Biochemist: The target is a NUDIX domain-containing protein from Cellvibrionaceae: MDKACPVVLRNRENQLEILAFRHPLAGTQLVKGTIEPGEASFAASQRELFEEAGITLKAKDQLLKWQRRPDEPIWDIWVMEPGDHLPDCWDHYCEDDGGRLFHYFWHPLSLSTDSEWHPVFVDALTAIRETIVNTQHWRVK

The starting antibody Fv, numbered sequentially along each chain, is: VH: QVQLVQSGAEVKKPGASVKVSCKAFGYSFDYYHIHWVRQAPGQGLEWVGWILPYGGHTRYAQKFQGRVTMTRDTSISTAYMELSRLRSDDTAVYYCARFDFDDDDGKLDYWGQGTMVTVSS VL: DIQMTQSPSSVSASVGDRVTIACQASQSIGRNLNWYQQRPGKAPQLLIYKASTLQSGVPSRFSGSGSGTDFTLTINSLQPEDFATYYCQQALDLPLTFGGGTKLEIK

Modelled complex:
Amino acid sequence: MDKACPVVLRNRENQLEILAFRHPLAGTQLVKGTIEPGEASFAASQRELFEEAGITLKAKDQLLKWQRRPDEPIWDIWVMEPGDHLPDCWDHYCEDDGGRLFHYFWHPLSLSTDSEWHPVFVDALTAIRETIVNTQHWRVK
Amino acid sequence: QVQLVQSGAEVKKPGASVKVSCKAFGYSFDYYHIHWVRQAPGQGLEWVGWILPYGGHTRYAQKFQGRVTMTRDTSISTAYMELSRLRSDDTAVYYCARFDFDDDDGKLDYWGQGTMVTVSS
Amino acid sequence: DIQMTQSPSSVSASVGDRVTIACQASQSIGRNLNWYQQRPGKAPQLLIYKASTLQSGVPSRFSGSGSGTDFTLTINSLQPEDFATYYCQQALDLPLTFGGGTKLEIK
């Protein structure tokens, strides 16, 4: 099943930061969820962001369609409205995942990942960073 | 078919070390944490720790910190657990299990067959 | 650490019976509870995750319920292959912790 990945960015001291969260069992991740049958990927991005992080932002631009390996799901990665107004960190209780607390924080986009990042998201972050650097509007990826 | 196949039973003396292997089949090995869980004879299940094959990152239960080392060889899709300074109360079956994080399910969905480690004087 | 308590420690039953097994967490874990079956001499096998979701390939006679601190595994119409030990496990936080097990024996 294809996935939606809502990317939330903010500017802090002329540095882009990306919203990430800590999963207590699986480490640091980005928001991601399964696109439901008949659902547009931008709508899934908005829905998953609300369910997983408790925030409401509209999808702004499709950043890329990304597939780590041929036998893995395709991720539709969307840049959401800017998150400059959001807190520096917060906790969100996600009822849809069996009642789990996720800790949200901002990762400087230029900073390498530490050992707490889940490897799927290390690879996704690399692809996101490369695409954003090429902001002059080549849509391949 | 997802499968985890462990090395054979071992008999050790107190003070020795043991290294148990866990070979993965049928899935992307570096994608999933491998957890190690042990079971003493007639007893319940006890979490030892995890390794994430991508990058080789580990987390150990406090009880085993300083005695356990988890490693992997991604070229042969194999995880290892080494336990040093063995004591008689380390006698147990040691299991590896795959952690499925997809959609935050948080489950150990496939288990190896277990490796009996016997520590006797 | 989150402690898990199972009851009863053992139960005797006949083929065709309905059996329930209880599991209690030392603090709320939401629905982050898994159930495993361990047949004699075999590795544990996942039955149920997120308190009530059956793992693929698990017979529908197994069901799970509960949230917070109190959970139940139910086996309807016991079959000969169901005589095993059952473990609950909390999946909220590390270290992962298991209940003490419930041995289901043939009467």

Structural biologist: All the structures and effects on binding here are computed predictions, not measurements.

Biochemist: What happens in the first trial, light-chain Ile29→Thr + Arg31→Lys + Ala91→His?

Structural biologist: Predicted affinity falls, so the starting design remains the parent sequence. There, light-chain Arg31 in CDR-L1 hydrogen-bonds to the backbone of target Glu95 and Gly98, while Ile29 only grazes that loop. In CDR-L3, the Ala91 backbone bonds to target Arg100. The mutant cannot be placed reliably on the target, so its contacts are unknown, and no single mutation can be blamed.

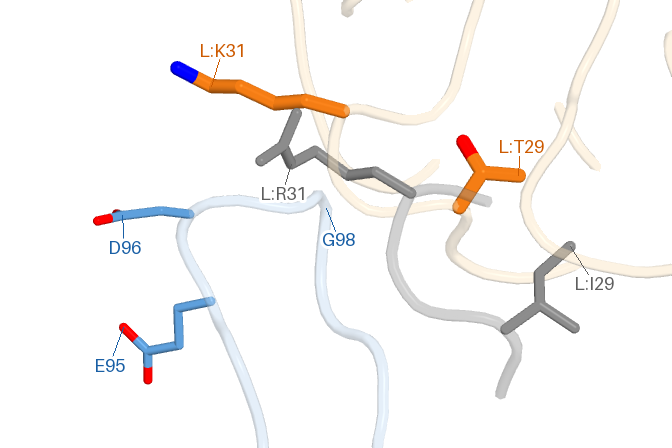
Light-chain Arg31→Lys + Ile29→Thr near target Glu95, Asp96 and Gly98, with old side chains gray, new ones orange and target residues blue. Only one of the repeated predictions is pictured each time, with dashes for its possible hydrogen bonds; the description keeps to bonds found in a majority of the models.

Biochemist: And light-chain Arg31→His alone?

Structural biologist: It is predicted to be harmful and is dropped. Again there is no trustworthy model of the complex. Histidine is shorter than arginine and usually neutral, so it may be unable to keep the bond to the target's Glu95 backbone.

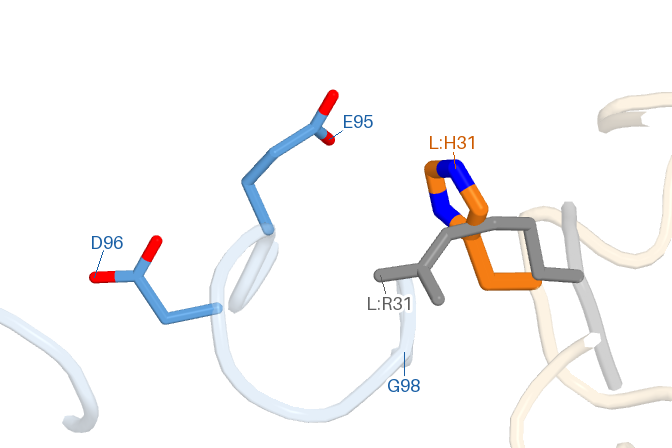
Light-chain Arg31→His beside target Glu95, Asp96 and Gly98.

Biochemist: What about heavy-chain Gly55→Ser, in CDR-H2?

Structural biologist: This variant is predicted to bind much more tightly and becomes the parent sequence. Glycine has no consistent contact, whereas serine rests against target Ser115. Heavy-chain His57 gains a hydrogen bond to target Glu116, and heavy-chain Tyr31 shifts from target Val120 to Pro119. The small side chain may seat CDR-H2 better, enough to outweigh the salt bridges lost between heavy-chain Asp30 and target Arg68 and Arg69.

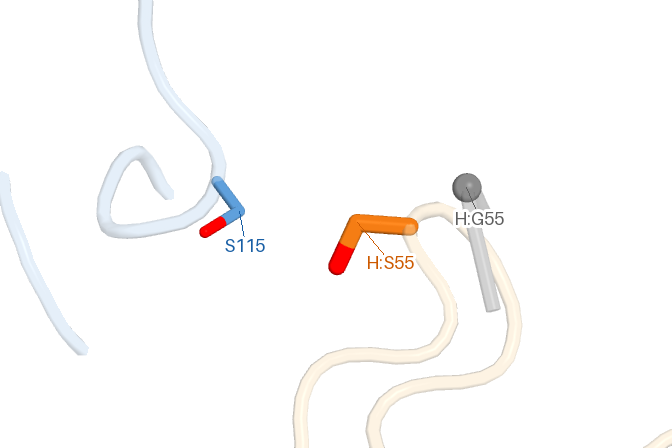
Heavy-chain Gly55→Ser with target Ser115.

Biochemist: How does light-chain Asp93→Phe fare?

Structural biologist: Predicted affinity decreases, so aspartate stays. This CDR-L3 residue only skims target Pro24 and Leu25. Phenylalanine does lie against that proline, and the heavy chain gains some contacts, but the backbone of light-chain Leu92 loses its hydrogen bond to target Arg100. Fitting in the ring may displace its neighbor.

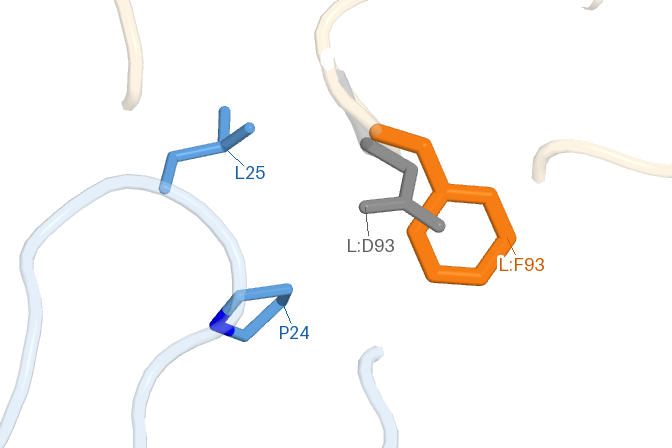
Light-chain Asp93→Phe near target Pro24 and Leu25.

Biochemist: What does light-chain Lys50→Trp do in CDR-L2?

Structural biologist: It is predicted to be damaging and is not kept. Lysine brushes target Asp97 and Gly98, and tryptophan presses more closely against that aspartate. Despite some gains elsewhere, light-chain Arg31 loses its hold on target Gly98, and heavy-chain His57 its bond to target Glu116. The bulky ring may disturb how this target loop meets CDR-L1.

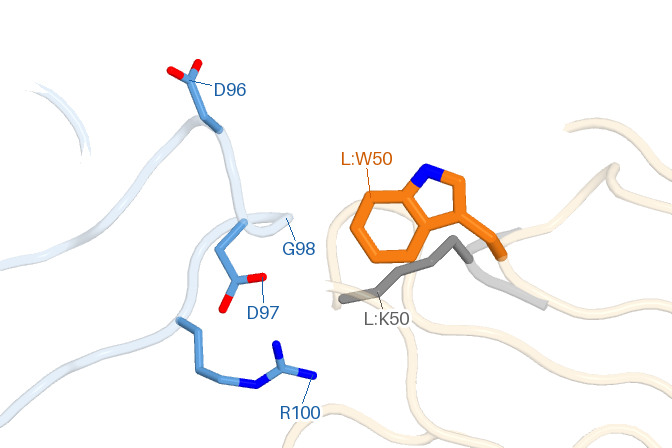
Light-chain Lys50→Trp with target Asp96, Asp97, Gly98 and Arg100.

Biochemist: And heavy-chain Leu52→Phe?

Structural biologist: Predicted affinity falls sharply, and leucine is retained. In the parent sequence this CDR-H2 residue makes a nonpolar contact with target Pro119, at the start of a helix. The mutant has no dependable binding arrangement, so it is only an inference that the larger, rigid ring does not fit.

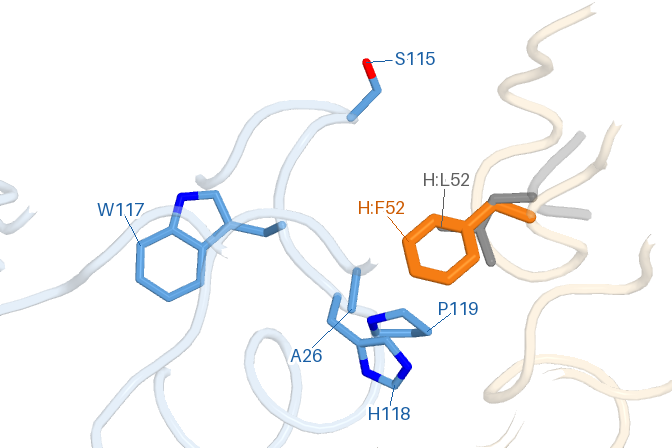
Heavy-chain Leu52→Phe among target Ala26, Ser115, Trp117, His118 and Pro119.

Biochemist: What comes of heavy-chain Asp104→Glu + light-chain Gly30→Asp + light-chain Lys50→Arg?

Structural biologist: The combination is predicted to bind far more weakly and is set aside. Heavy-chain Asp104, in CDR-H3, already lies near the like charges of target Glu52 and Asp97, while both light-chain positions lightly touch the target loop around Gly98. A longer acid and an extra negative charge could add repulsion, but the mutant's placement is uncertain and the mutations cannot be separated.

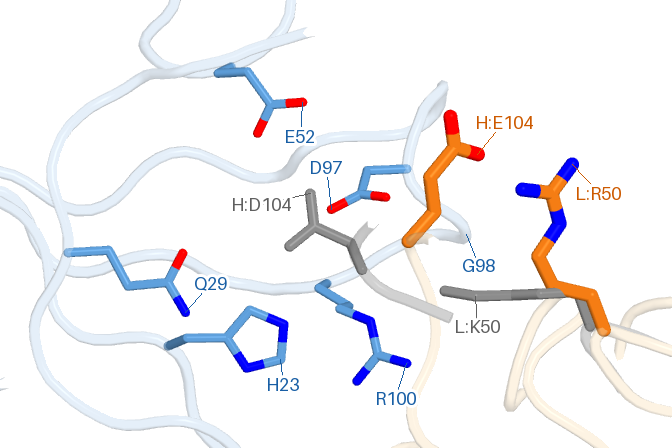
Heavy-chain Asp104→Glu + light-chain Lys50→Arg with target His23, Gln29, Glu52, Asp97, Gly98 and Arg100.

Biochemist: How about light-chain Leu94→Tyr, in CDR-L3?

Structural biologist: Predicted affinity rises, and tyrosine joins the parent sequence. Like leucine, it leans on target Leu25, but it also hydrogen-bonds to that residue's backbone. A ring bearing a hydroxyl seems to suit this mix of nonpolar and polar groups. Elsewhere, heavy-chain Asp104 gains bonds to target His23 and Arg100, while heavy-chain Ser28 loses one to target Arg69.

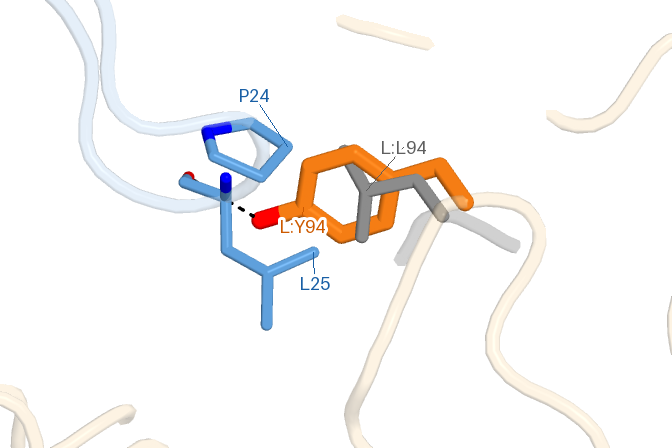
Light-chain Leu94→Tyr beside target Pro24 and Leu25.

Biochemist: What is the effect of heavy-chain His57→Asn?

Structural biologist: It is predicted to be helpful and is carried forward. Histidine at this CDR-H2 position touches target Ser115 and bonds to Glu116. Asparagine instead hydrogen-bonds to both the backbone and side chain of target Ser115, suggesting that a compact amide matches this loop better. Heavy-chain Tyr31 also comes into contact with target Asp123.

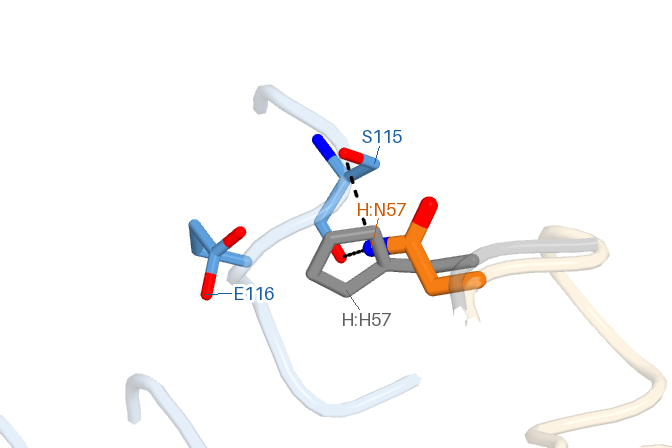
Heavy-chain His57→Asn with target Ser115 and Glu116.

Biochemist: And heavy-chain Asp104→Asn?

Structural biologist: It is predicted to be harmless, with affinity about unchanged, so the parent sequence keeps aspartate. The neutral amide replaces the like-charge pairing with target Asp97 by a hydrogen bond, and nestles against target His23 and Phe102. Meanwhile, heavy-chain Phe101 loses contact with target His118. That may offset the gains, though the contacts do not clearly explain the result.

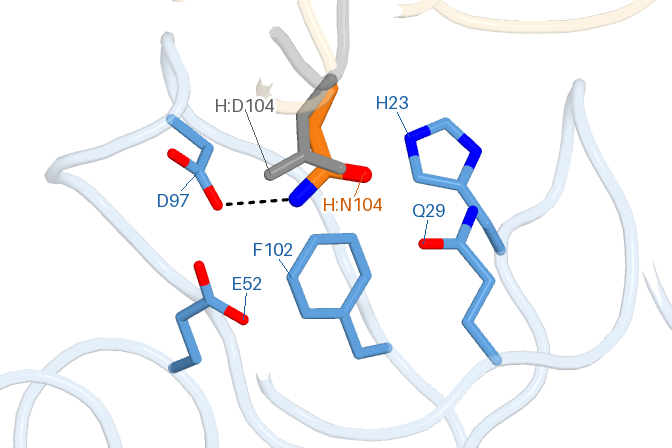
Heavy-chain Asp104→Asn among target His23, Gln29, Glu52, Asp97 and Phe102.

Biochemist: What about heavy-chain Phe99→Met + heavy-chain Asp104→Asn + light-chain Ala91→Asn?

Structural biologist: Together they are predicted to be advantageous, and all three enter the parent sequence. Heavy-chain Asn104 again meets target His23, Asp97 and Phe102, now bonding to Gln29 as well as Asp97. In CDR-H3, Met99 gives up phenylalanine's contact with target Leu25, and heavy-chain Phe101 moves onto that leucine, leaving target His118. Light-chain Asn91 keeps alanine's backbone bond to target Arg100. Since Asn104 alone makes little difference, one or both of the other mutations probably matter, perhaps in concert with it.

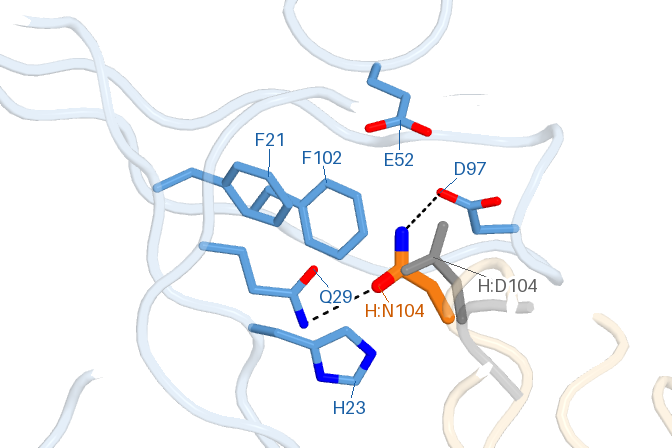
Heavy-chain Asp104→Asn with target Phe21, His23, Gln29, Glu52, Asp97 and Phe102.

Biochemist: How does heavy-chain Asn104→Gly + light-chain Leu92→Met + light-chain Tyr94→Phe turn out?

Structural biologist: Predicted affinity decreases steeply, and the parent sequence stands. Glycine loses all of asparagine's steady contacts. Light-chain Phe94 still touches target Leu25 but, lacking the hydroxyl, no longer bonds to its backbone. Light-chain Met92 preserves the backbone bond to target Arg100, while heavy-chain Asp103 loses its bond to target Thr34. The missing polar contacts are a plausible cause, though each mutation's share is unknown.

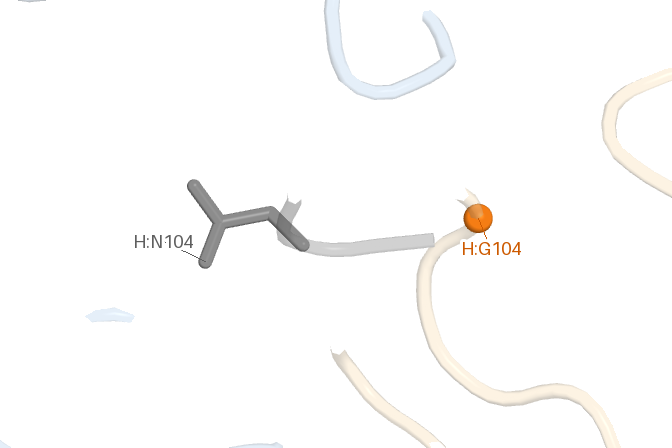
Heavy-chain Asn104→Gly, with the old binder superimposed on the new pose and no target residue close enough to draw.

Biochemist: And heavy-chain His33→Phe + light-chain Asn32→Tyr + light-chain Lys50→Gln?

Structural biologist: This variant is predicted to bind more weakly and is not adopted. In CDR-H1, Phe33 firms up histidine's faint contact with target Ala26. However, light-chain Asn32 hydrogen-bonds to target Arg100 and the backbone of Gly98 and Gly99, whereas tyrosine merely lies against that loop. Light-chain Gln50 loses lysine's contact with target Gly98, and heavy-chain Asn104 trades its bonds to target Gln29 and Asp97 for a backbone bond to Arg100. Added ring surface seems a poor substitute for that hydrogen-bond network.

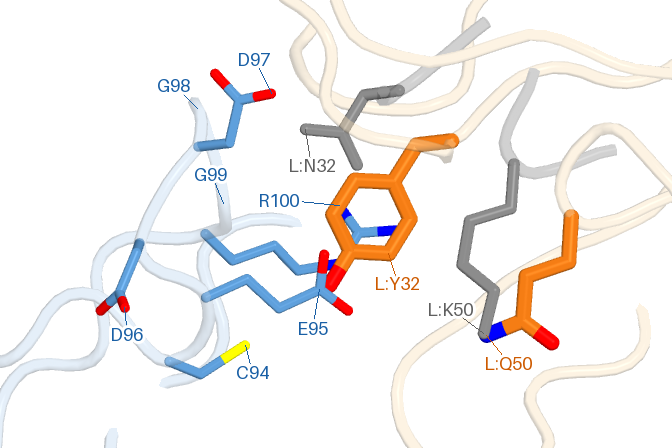
Light-chain Asn32→Tyr + Lys50→Gln along the target stretch from Cys94 to Arg100.

Biochemist: What happens with heavy-chain Tyr31→Asp + Ser55→Thr + Asn104→Arg?

Structural biologist: The set is predicted to be very damaging, so none of it is kept. In CDR-H1, Tyr31 spans target Arg68, Pro119, Val120 and Asp123. Aspartate swaps this for salt bridges to target Arg68 and Arg69, near the like charge of Glu72. Heavy-chain Thr55, like serine in this parent sequence, only grazes target Ser115. Heavy-chain Arg104 makes extensive contacts, including a salt bridge to target Glu52, but its neighbors Asp102 and Asp103 lose their bonds to target Lys3 and Thr34, respectively. Losing the tyrosine ring or displacing CDR-H3 may outweigh the new charge pairs.

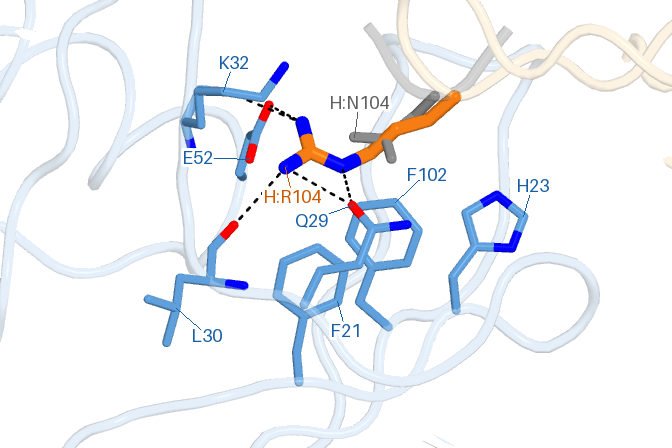
Heavy-chain Asn104→Arg among target Phe21, His23, Gln29, Leu30, Lys32, Glu52 and Phe102.

Biochemist: Which design ranks highest overall?

Structural biologist: The one with heavy-chain Gly55→Ser + His57→Asn + Phe99→Met + Asp104→Asn and light-chain Ala91→Asn + Leu94→Tyr. It is predicted to bind far more tightly than the start, and its interface is modelled with confidence.

Its sequence is: VH: QVQLVQSGAEVKKPGASVKVSCKAFGYSFDYYHIHWVRQAPGQGLEWVGWILPYSGNTRYAQKFQGRVTMTRDTSISTAYMELSRLRSDDTAVYYCARMDFDDNDGKLDYWGQGTMVTVSS VL: DIQMTQSPSSVSASVGDRVTIACQASQSIGRNLNWYQQRPGKAPQLLIYKASTLQSGVPSRFSGSGSGTDFTLTINSLQPEDFATYYCQQNLDYPLTFGGGTKLEIK

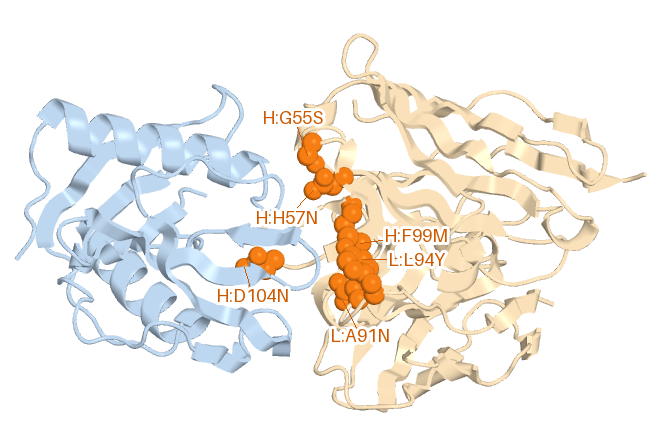
The whole final complex, with the target pale blue, the binder pale orange and side chains that differ from the start as orange spheres.

Biochemist: So what does this target want from a binder?

Structural biologist: The predictions favor compact polar side chains facing target Ser115, namely heavy-chain Ser55 and Asn57, and light-chain Tyr94 to both cover and hydrogen-bond to target Leu25. Each of these is supported by a single mutation. The target helix around Pro119 is met by heavy-chain Leu52 and the rings of Tyr31 and Tyr54, while heavy-chain Asp102 and Asp103 supply negative charge for target Lys3. Heavy-chain position 104 suits a neutral amide, though its predicted benefit appears only alongside heavy-chain Met99 and light-chain Asn91. The target stretch from Glu95 to Arg100 favors hydrogen-bond partners: light-chain Arg31 and Asn32, and the backbone at light-chain positions 91 and 92.

The predictions disfavor phenylalanine at heavy-chain 52 or light-chain 93, tryptophan at light-chain 50 and histidine at light-chain 31. Glutamate, glycine and arginine at heavy-chain 104 also look risky, though they appear only in combinations. Above all, they argue against adding bulk at the expense of existing hydrogen bonds to the target's Glu95 to Arg100 stretch.